The target is the mycobacterial lipoprotein LpqH: MITTTPASAAPAPPGQSSGTPTETQAVAGGARLTIDGKSEDFKGQLSCTTSAETTNIVISQPTATIAIAMSQDASNVQSVGIGRVDGVSLSFQEHAAGVEAKATKDGNNYEIKGTAIGYDKDNPDKQITESFEIQVTCP

The starting binder is a nanobody, numbered sequentially along its chain, as is the target: EVQLVESGGGLVQAGGSLRLFCAASGFEVGYYSIAWLRQAPGKRREWVALILVLGIIDYADSVKDRFTISRDNAKNTVSLQMNSLKPEDTAIYFCARPDEGNTLLWGQGTQVTVSS

Structure prediction before any mutation:
Amino acid sequence: MITTTPASAAPAPPGQSSGTPTETQAVAGGARLTIDGKSEDFKGQLSCTTSAETTNIVISQPTATIAIAMSQDASNVQSVGIGRVDGVSLSFQEHAAGVEAKATKDGNNYEIKGTAIGYDKDNPDKQITESFEIQVTCP
Amino acid sequence: EVQLVESGGGLVQAGGSLRLFCAASGFEVGYYSIAWLRQAPGKRREWVALILVLGIIDYADSVKDRFTISRDNAKNTVSLQMNSLKPEDTAIYFCARPDEGNTLLWGQGTQVTVSS
Repeated sequence: MITTTPASAAPAPPGQSSGTPTETQAVAGGARLTIDGKSEDFKGQLSCTTSAETTNIVISQPTATIAIAMSQDASNVQSVGIGRVDGVSLSFQEHAAGVEAKATKDGNNYEIKGTAIGYDKDNPDKQITESFEIQVTCP
Repeated sequence: EVQLVESGGGLVQAGGSLRLFCAASGFEVGYYSIAWLRQAPGKRREWVALILVLGIIDYADSVKDRFTISRDNAKNTVSLQMNSLKPEDTAIYFCARPDEGNTLLWGQGTQVTVSS
């Protein structure tokens, strides 16, 4: 279950990661993001952190963030947030009805795919459901 | 029963502040993306602010830097702090979550009126 701890002092920047992995050479952090079959490179500041219970991956741009929380071994996807990308913001939450997500891990390579529910800013009266795939390599 | 109830609306002078609350029952707000939307007289409904899982937040350009959305999982509420209010912010404000069939579950709304 992904819940935030009660942090009533909200800092200004949303999507800020709690840790930063050691950056390797000039290889930029990022993900290959596919939404409803349309793929793009989502490059930004990559943070991969693993605790005893979870692995968290965050890729941050100034105006958009991809965040993933999963079990330490990637066997269970807990939450995925994507947004705002191309006018849409999407969420997957493990306990929400009507969505699924799976991850595979091969070394430091992760593939997370499933369906997520969200909003299109141009169609505010309707929720949307989109398929997604995120391919990301942690340092 | 799954329900959203908005509160905190009222009359305020331009430049003032107001805080709206969205109380959820029948589900946990932490499991859903929660949106604030508004509908001004004679206008289409527009989204205002969105809080996704994992703390991802997005705002409409017209309210960016003036409005702040936050979520309190312990109280099962989402709030919208509105500062530097303008007459064009006058609207009925709704909170919403995704529902089945590509629809939104809405609250009844709360009126915000900003006088010049």

All structures and outcomes here are computed predictions, plausible but untested by experiment.

Q: What does L54->Y + I57->L + D99->K do to the starting binder?

A: It is expected to reduce affinity. In CDR2, L54 rests on target strand residues A67, I68, A69 and S79. Tyrosine hydrogen-bonds to target N56 but leaves I68 and S79, perhaps fitting this largely nonpolar patch less well. Binder residue 57 makes no stable contact, and K99 gains a backbone hydrogen bond with target Q127. The starting binder remains the working design.

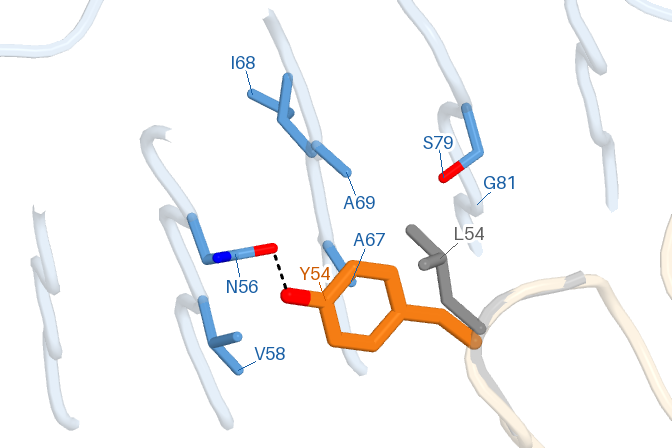
L54->Y near target N56, A67 and A69, with the old side chain gray, the new one orange and target residues blue. The close-ups each come from a single predicted structure, whose polar contacts are dashed; the text counts only contacts that most of the models share.

Q: How does S33->V + L52->D + Y59->M fare?

A: The calculation strongly disfavors it. Binder S33 had hydrogen-bonded to target S91 and Y119, L52 touched target S89, and Y59 grazed target R84. The mutant cannot be placed reliably, so a penalty for burying aspartate is only a guess.

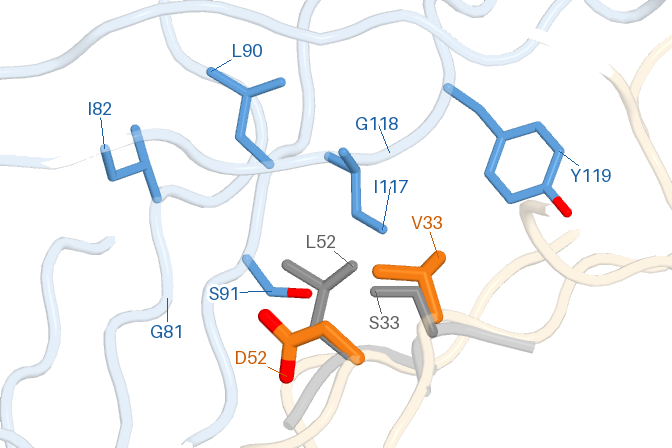
S33->V + L52->D beside target S91 and Y119.

Q: What about V53->M + I56->V + D99->G?

A: This is expected to enhance affinity, and becomes the working design. M53 trades target S79 for Q93 and adds a backbone hydrogen bond with S91, while V56 still meets target T65 and G81. The binder shifts, and its CDR3 residues G99, G101 and N102 form backbone hydrogen bonds with target Q127, replacing earlier bonds from that loop. Glycine's flexibility may allow this, though its effect is not isolated.

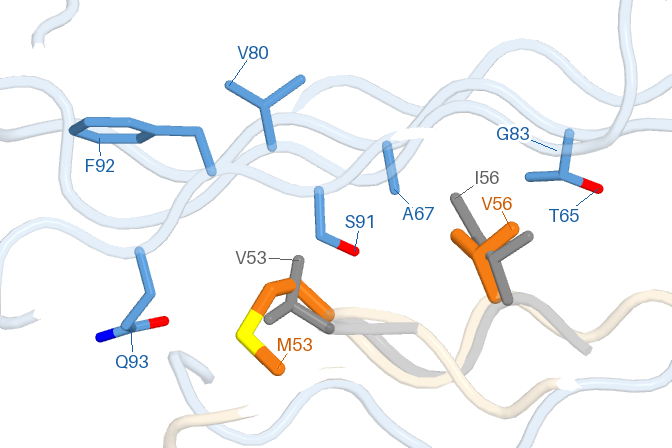
V53->M + I56->V with target T65, S91 and Q93.

Q: What follows from M53->R + L54->T + G55->D?

A: It is computed to be very unfavorable, with no dependable binding pose. Binder G55 had no lasting contact, but M53 and L54 lay against the target's strands. Making both polar may sacrifice nonpolar packing.

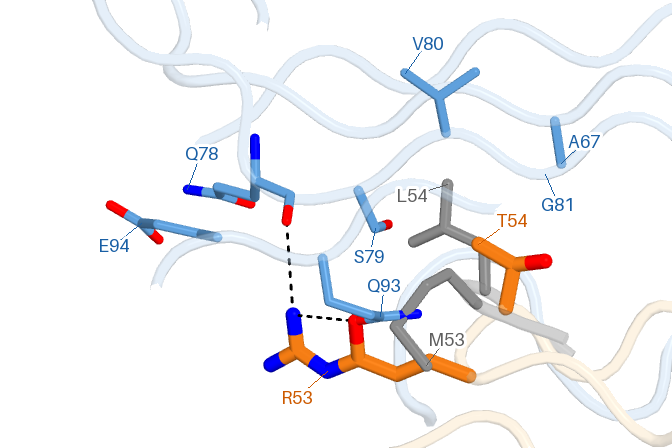
M53->R + L54->T near target A67, S79 and Q93.

Q: And Y31->F + L54->I + L104->R?

A: This mutant is expected to hurt greatly, and its placement is uncertain. Besides altering CDR1 and the branching at binder position 54, it puts a charge where L104 lay against target Y119 and D125 through Q127. Any of these could contribute.

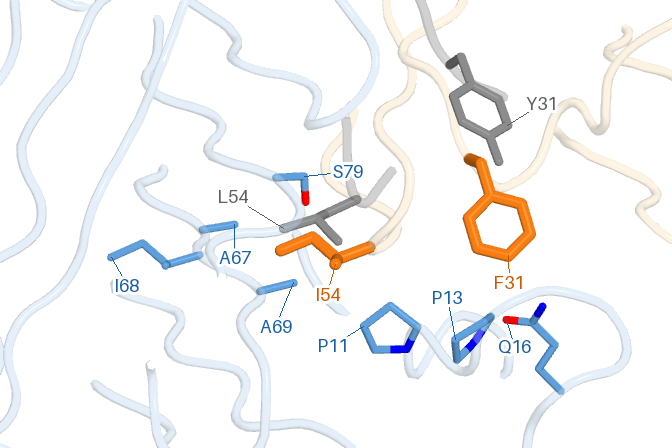
Y31->F + L54->I with target P11, A67, A69 and S79.

Q: Where does S33->A + L104->F lead?

A: The calculation favors it, and both changes carry forward. A33 contacts target Y119 in place of serine's backbone hydrogen bond. F104 keeps leucine's target partners, Y119 and D125 through Q127, and binder L52 reaches target S91 and Y119 as the pose shifts. A more snug, nonpolar setting for that tyrosine may explain the pair's gain.

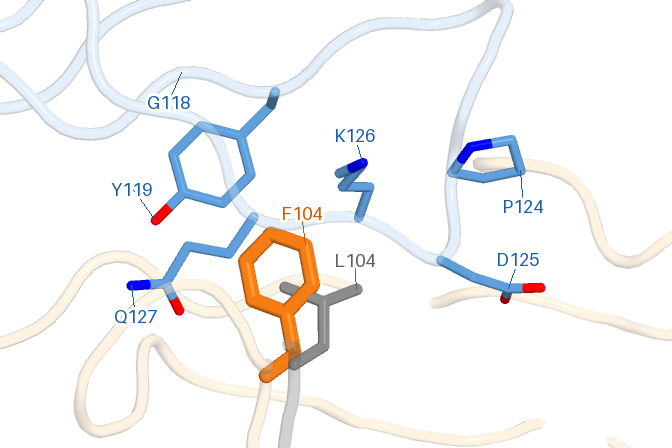
L104->F beside target Y119, D125, K126 and Q127.

Q: What happens with Y31->N + E100->P + N102->P?

A: Predicted affinity is about the same, so the working design stays. Binder residue 31 still only brushes target Q93, and residue 100 has no stable partner. P102 keeps the main-chain hydrogen bond with target Q127, presumably through its carbonyl, since proline lacks an amide hydrogen. Binder W106 loses contact with target D125.

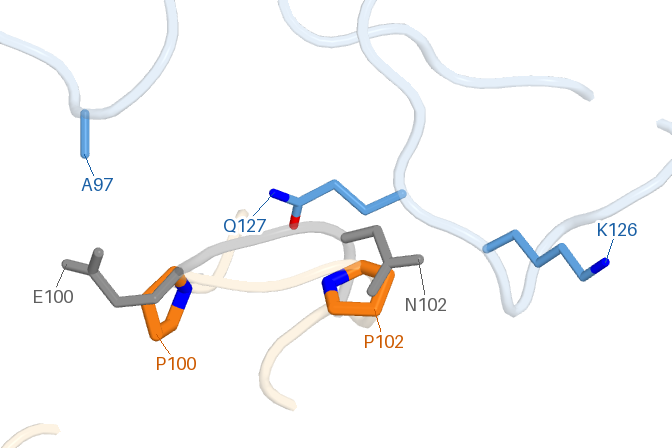
E100->P + N102->P near target A97, K126 and Q127.

Q: How does L52->Y + R97->G + F104->I compare?

A: It is expected to reduce affinity sharply, and no reliable complex emerges. Binder L52 and F104 both touched target Y119, so tyrosine may crowd one site while isoleucine underfills the other. R97 scarcely reached target Q127, but glycine could loosen CDR3.

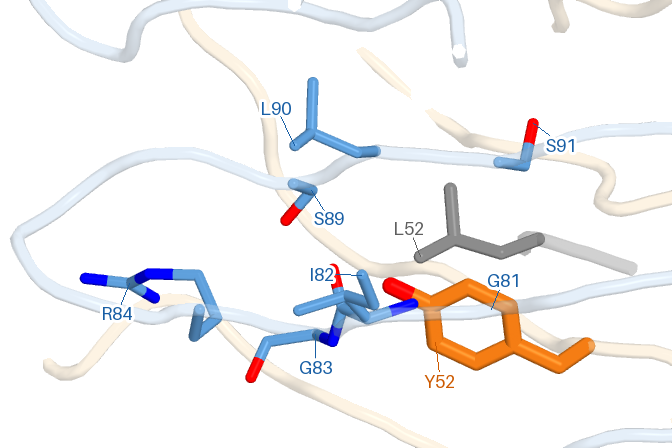
L52->Y among target G81, S89 and S91.

Q: What comes of Y31->G + M53->A + N102->K?

A: The calculation is essentially indifferent, and the mutant is set aside. A53 retains the backbone hydrogen bond with target S91 and the contact with Q93, and K102 retains the main-chain bond with target Q127. Binder G30 adds a backbone bond with target Q93. Reliance on backbone may explain why such different side chains serve.

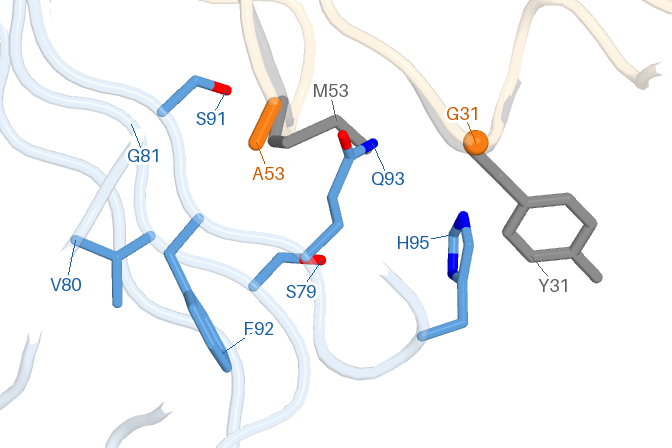
Y31->G + M53->A near target S91, Q93 and H95.

Q: What is the effect of L54->I + F104->R?

A: The pair is strongly disfavored by the calculation, leaving no trustworthy pose. Isoleucine branches closer to the backbone and may fit poorly over target A67 and A69, while arginine replaces a ring beside target Y119 with a charge. Their costs cannot be separated.

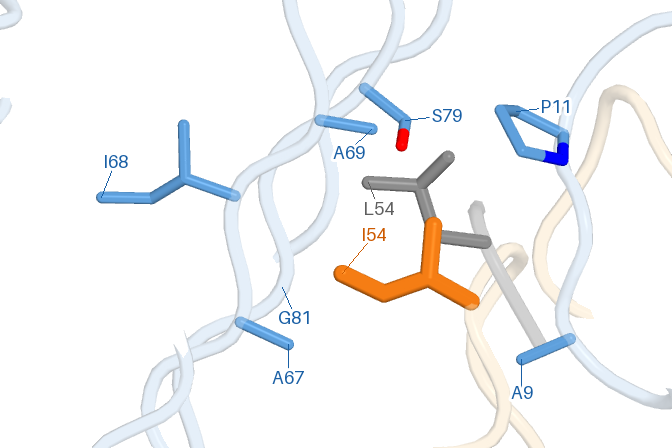
L54->I at target A67, I68, A69 and S79.

Q: Suppose the mutant is Y31->N + N102->P?

A: It is computed to be roughly neutral and is not kept. N31 skims target Q93 as tyrosine did, and P102 preserves the main-chain bond with target Q127. The earlier mutant that also carried E100->P fared similarly, so that change seems to matter little.

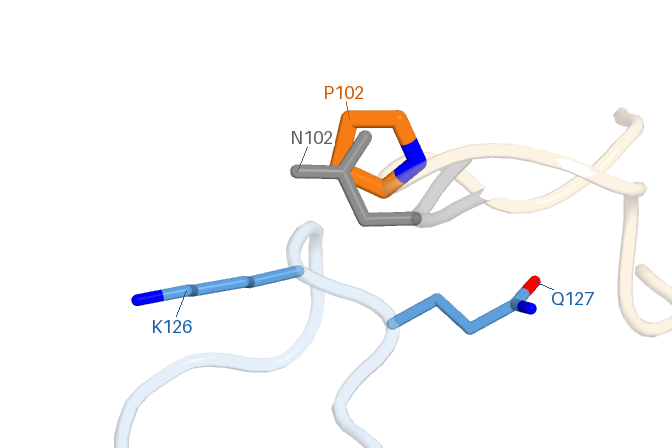
N102->P beside target K126 and Q127.

Q: And E28->T + G55->D + N102->P?

A: These changes are expected to help, and all enter the working design. Binder positions 28 and 55 have no lasting target contact before or after, and P102 holds the same bond with target Q127. The contacts do not explain the gain.

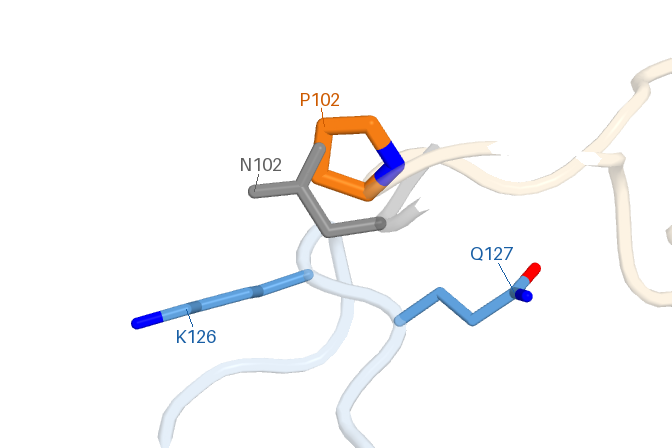
N102->P with target K126 and Q127.

Q: What does L54->Y + I57->F + F104->L do?

A: A large reduction in affinity is expected. Y54 leaves the target's A67 patch for I2 and N56, while F57 stays out of contact. L104 keeps target Y119 and Q127 but loses D125 and K126. In the shifted pose, binder A33 and L52 no longer nestle against target Y119, suggesting a poorer fit at both sites.

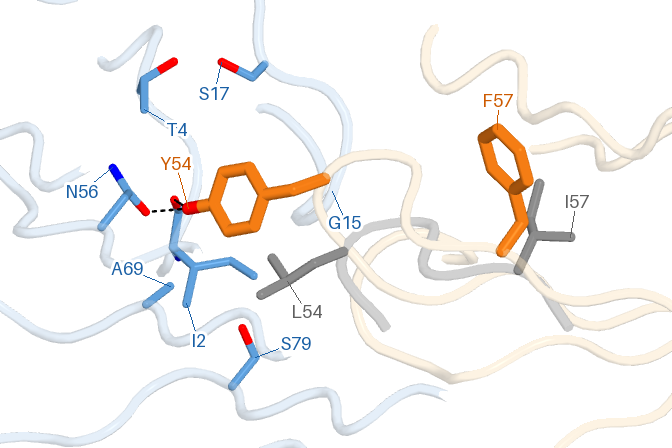
L54->Y + I57->F near target I2, N56 and A69.

Q: How about L54->S + G99->A + F104->Y?

A: This is computed to be highly unfavorable. A99 keeps its backbone bond with target Q127, and Y104 keeps phenylalanine's contacts while hydrogen-bonding to the backbone of target G118. S54 bonds to target S79 but gives up A67, I68 and A69. The new hydrogen bonds may not repay the lost packing and the cost of stripping water from hydroxyls.

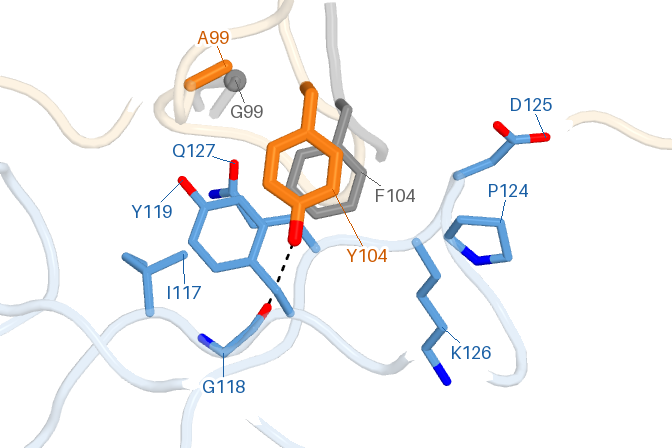
G99->A + F104->Y with target G118, Y119 and Q127.

Q: What results from G101->D + T103->I?

A: It is expected to hurt considerably. D101 loses glycine's backbone hydrogen bond with target Q127, and residue 103 is marginal in either form. Binder M53 also loses its bond with target S91, despite some new contacts elsewhere. CDR3 may need a turn that glycine makes more easily.

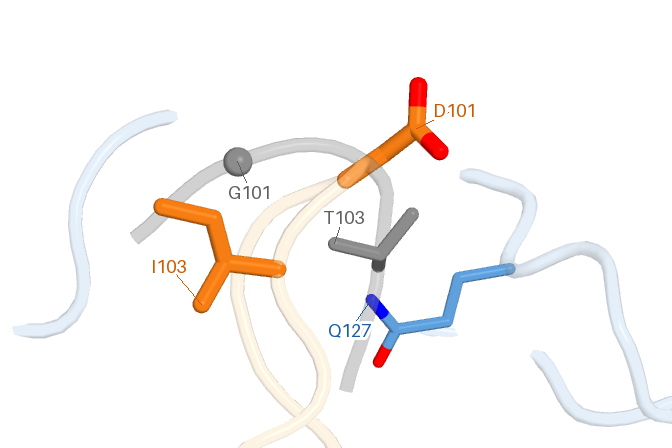
G101->D + T103->I near target Q127, with the old binder overlaid on the new pose.

Q: How does I57->K + Y59->L turn out?

A: Expected affinity hardly moves, and the working design stands. Binder residue 57 remains without a stable partner and residue 59 only grazes target R84, which may explain the tolerance, although binder W47 loses its contact with that arginine.

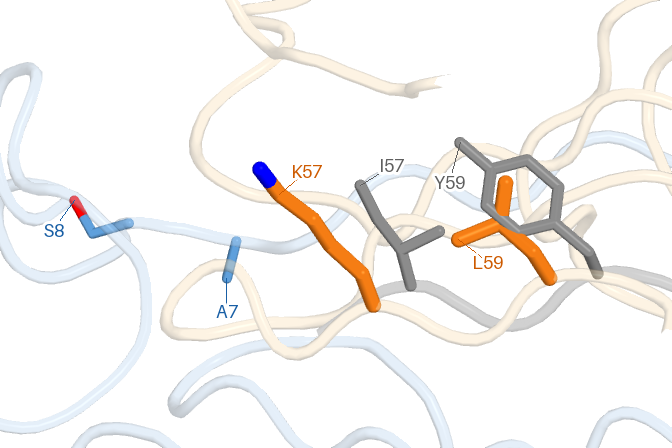
I57->K + Y59->L with target A7 and S8.

Q: What of L54->W + T103->M + F104->R?

A: The calculation disfavors it heavily and finds no convincing pose. Binder T103 was peripheral, but L54 and F104 were closely engaged. Tryptophan may be too bulky for the target's A67 patch, and arginine may again suit target Y119 poorly.

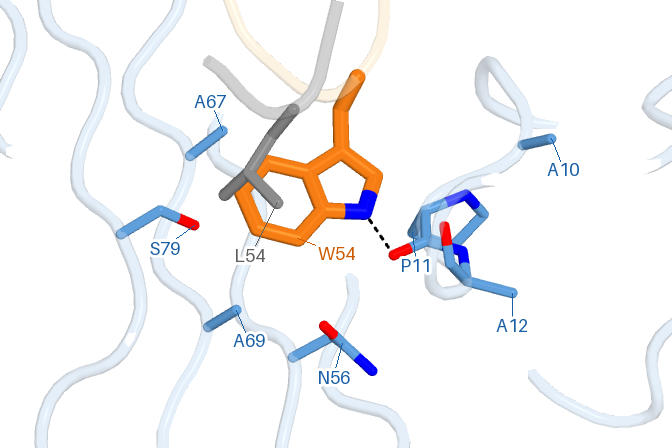
L54->W near target N56, A67, A69 and S79.

Q: What happens with I57->Y + E100->M + F104->Q?

A: It is expected to reduce affinity greatly. Y57 finds no stable partner, and M100 gains contact with target I117. Q104 hydrogen-bonds to target Q127 but forfeits the ring's packing, and binder A33 and L50 slip off target Y119 as the pose shifts. Breaking up that cluster is a likely cause.

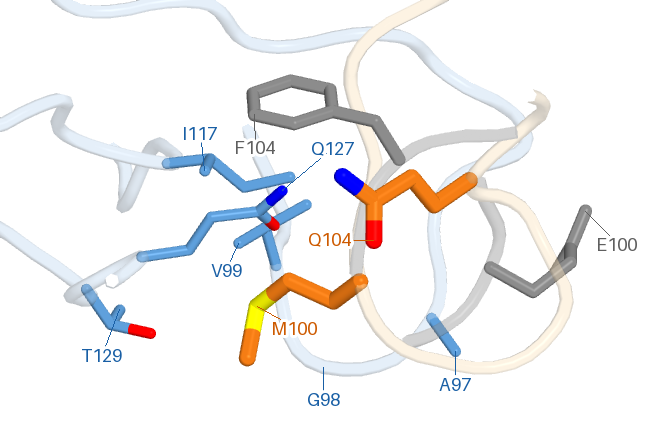
E100->M + F104->Q near target I117 and Q127, with the old binder overlaid on the new pose.

The best design overall, strongly favored over the start by the calculation, carries E28->T + S33->A + V53->M + G55->D + I56->V + D99->G + N102->P + L104->F: EVQLVESGGGLVQAGGSLRLFCAASGFTVGYYAIAWLRQAPGKRREWVALILMLDVIDYADSVKDRFTISRDNAKNTVSLQMNSLKPEDTAIYFCARPGEGPTFLWGQGTQVTVSS

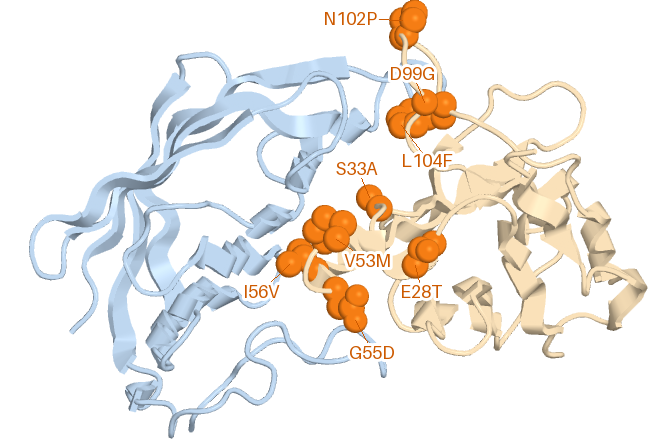
The final complex, with the target pale blue, the binder pale orange and side chains that differ from the start as orange spheres.

What, then, does LpqH want from a binder? The predictions favor nonpolar side chains around target Y119, supplied by binder A33, L50, L52 and F104, and a leucine at binder position 54 over target A67, I68, A69 and S79. They also favor a CDR3 that meets target Q127 through backbone hydrogen bonds, here with glycines at 99 and 101. Salt bridges from binder D58 and D61 to target R84, and from binder R45 to target D125, flank the modelled interface, though these were never varied.

Binder positions 31, 53, 57, 59, 100 and 102 appear more forgiving. The predictions argue against replacing L54 or F104, placing charge or extra bulk at 52, or giving up G101, with the caution that these changes always came with others. An added hydrogen bond is not expected to make up for lost nonpolar packing on this surface.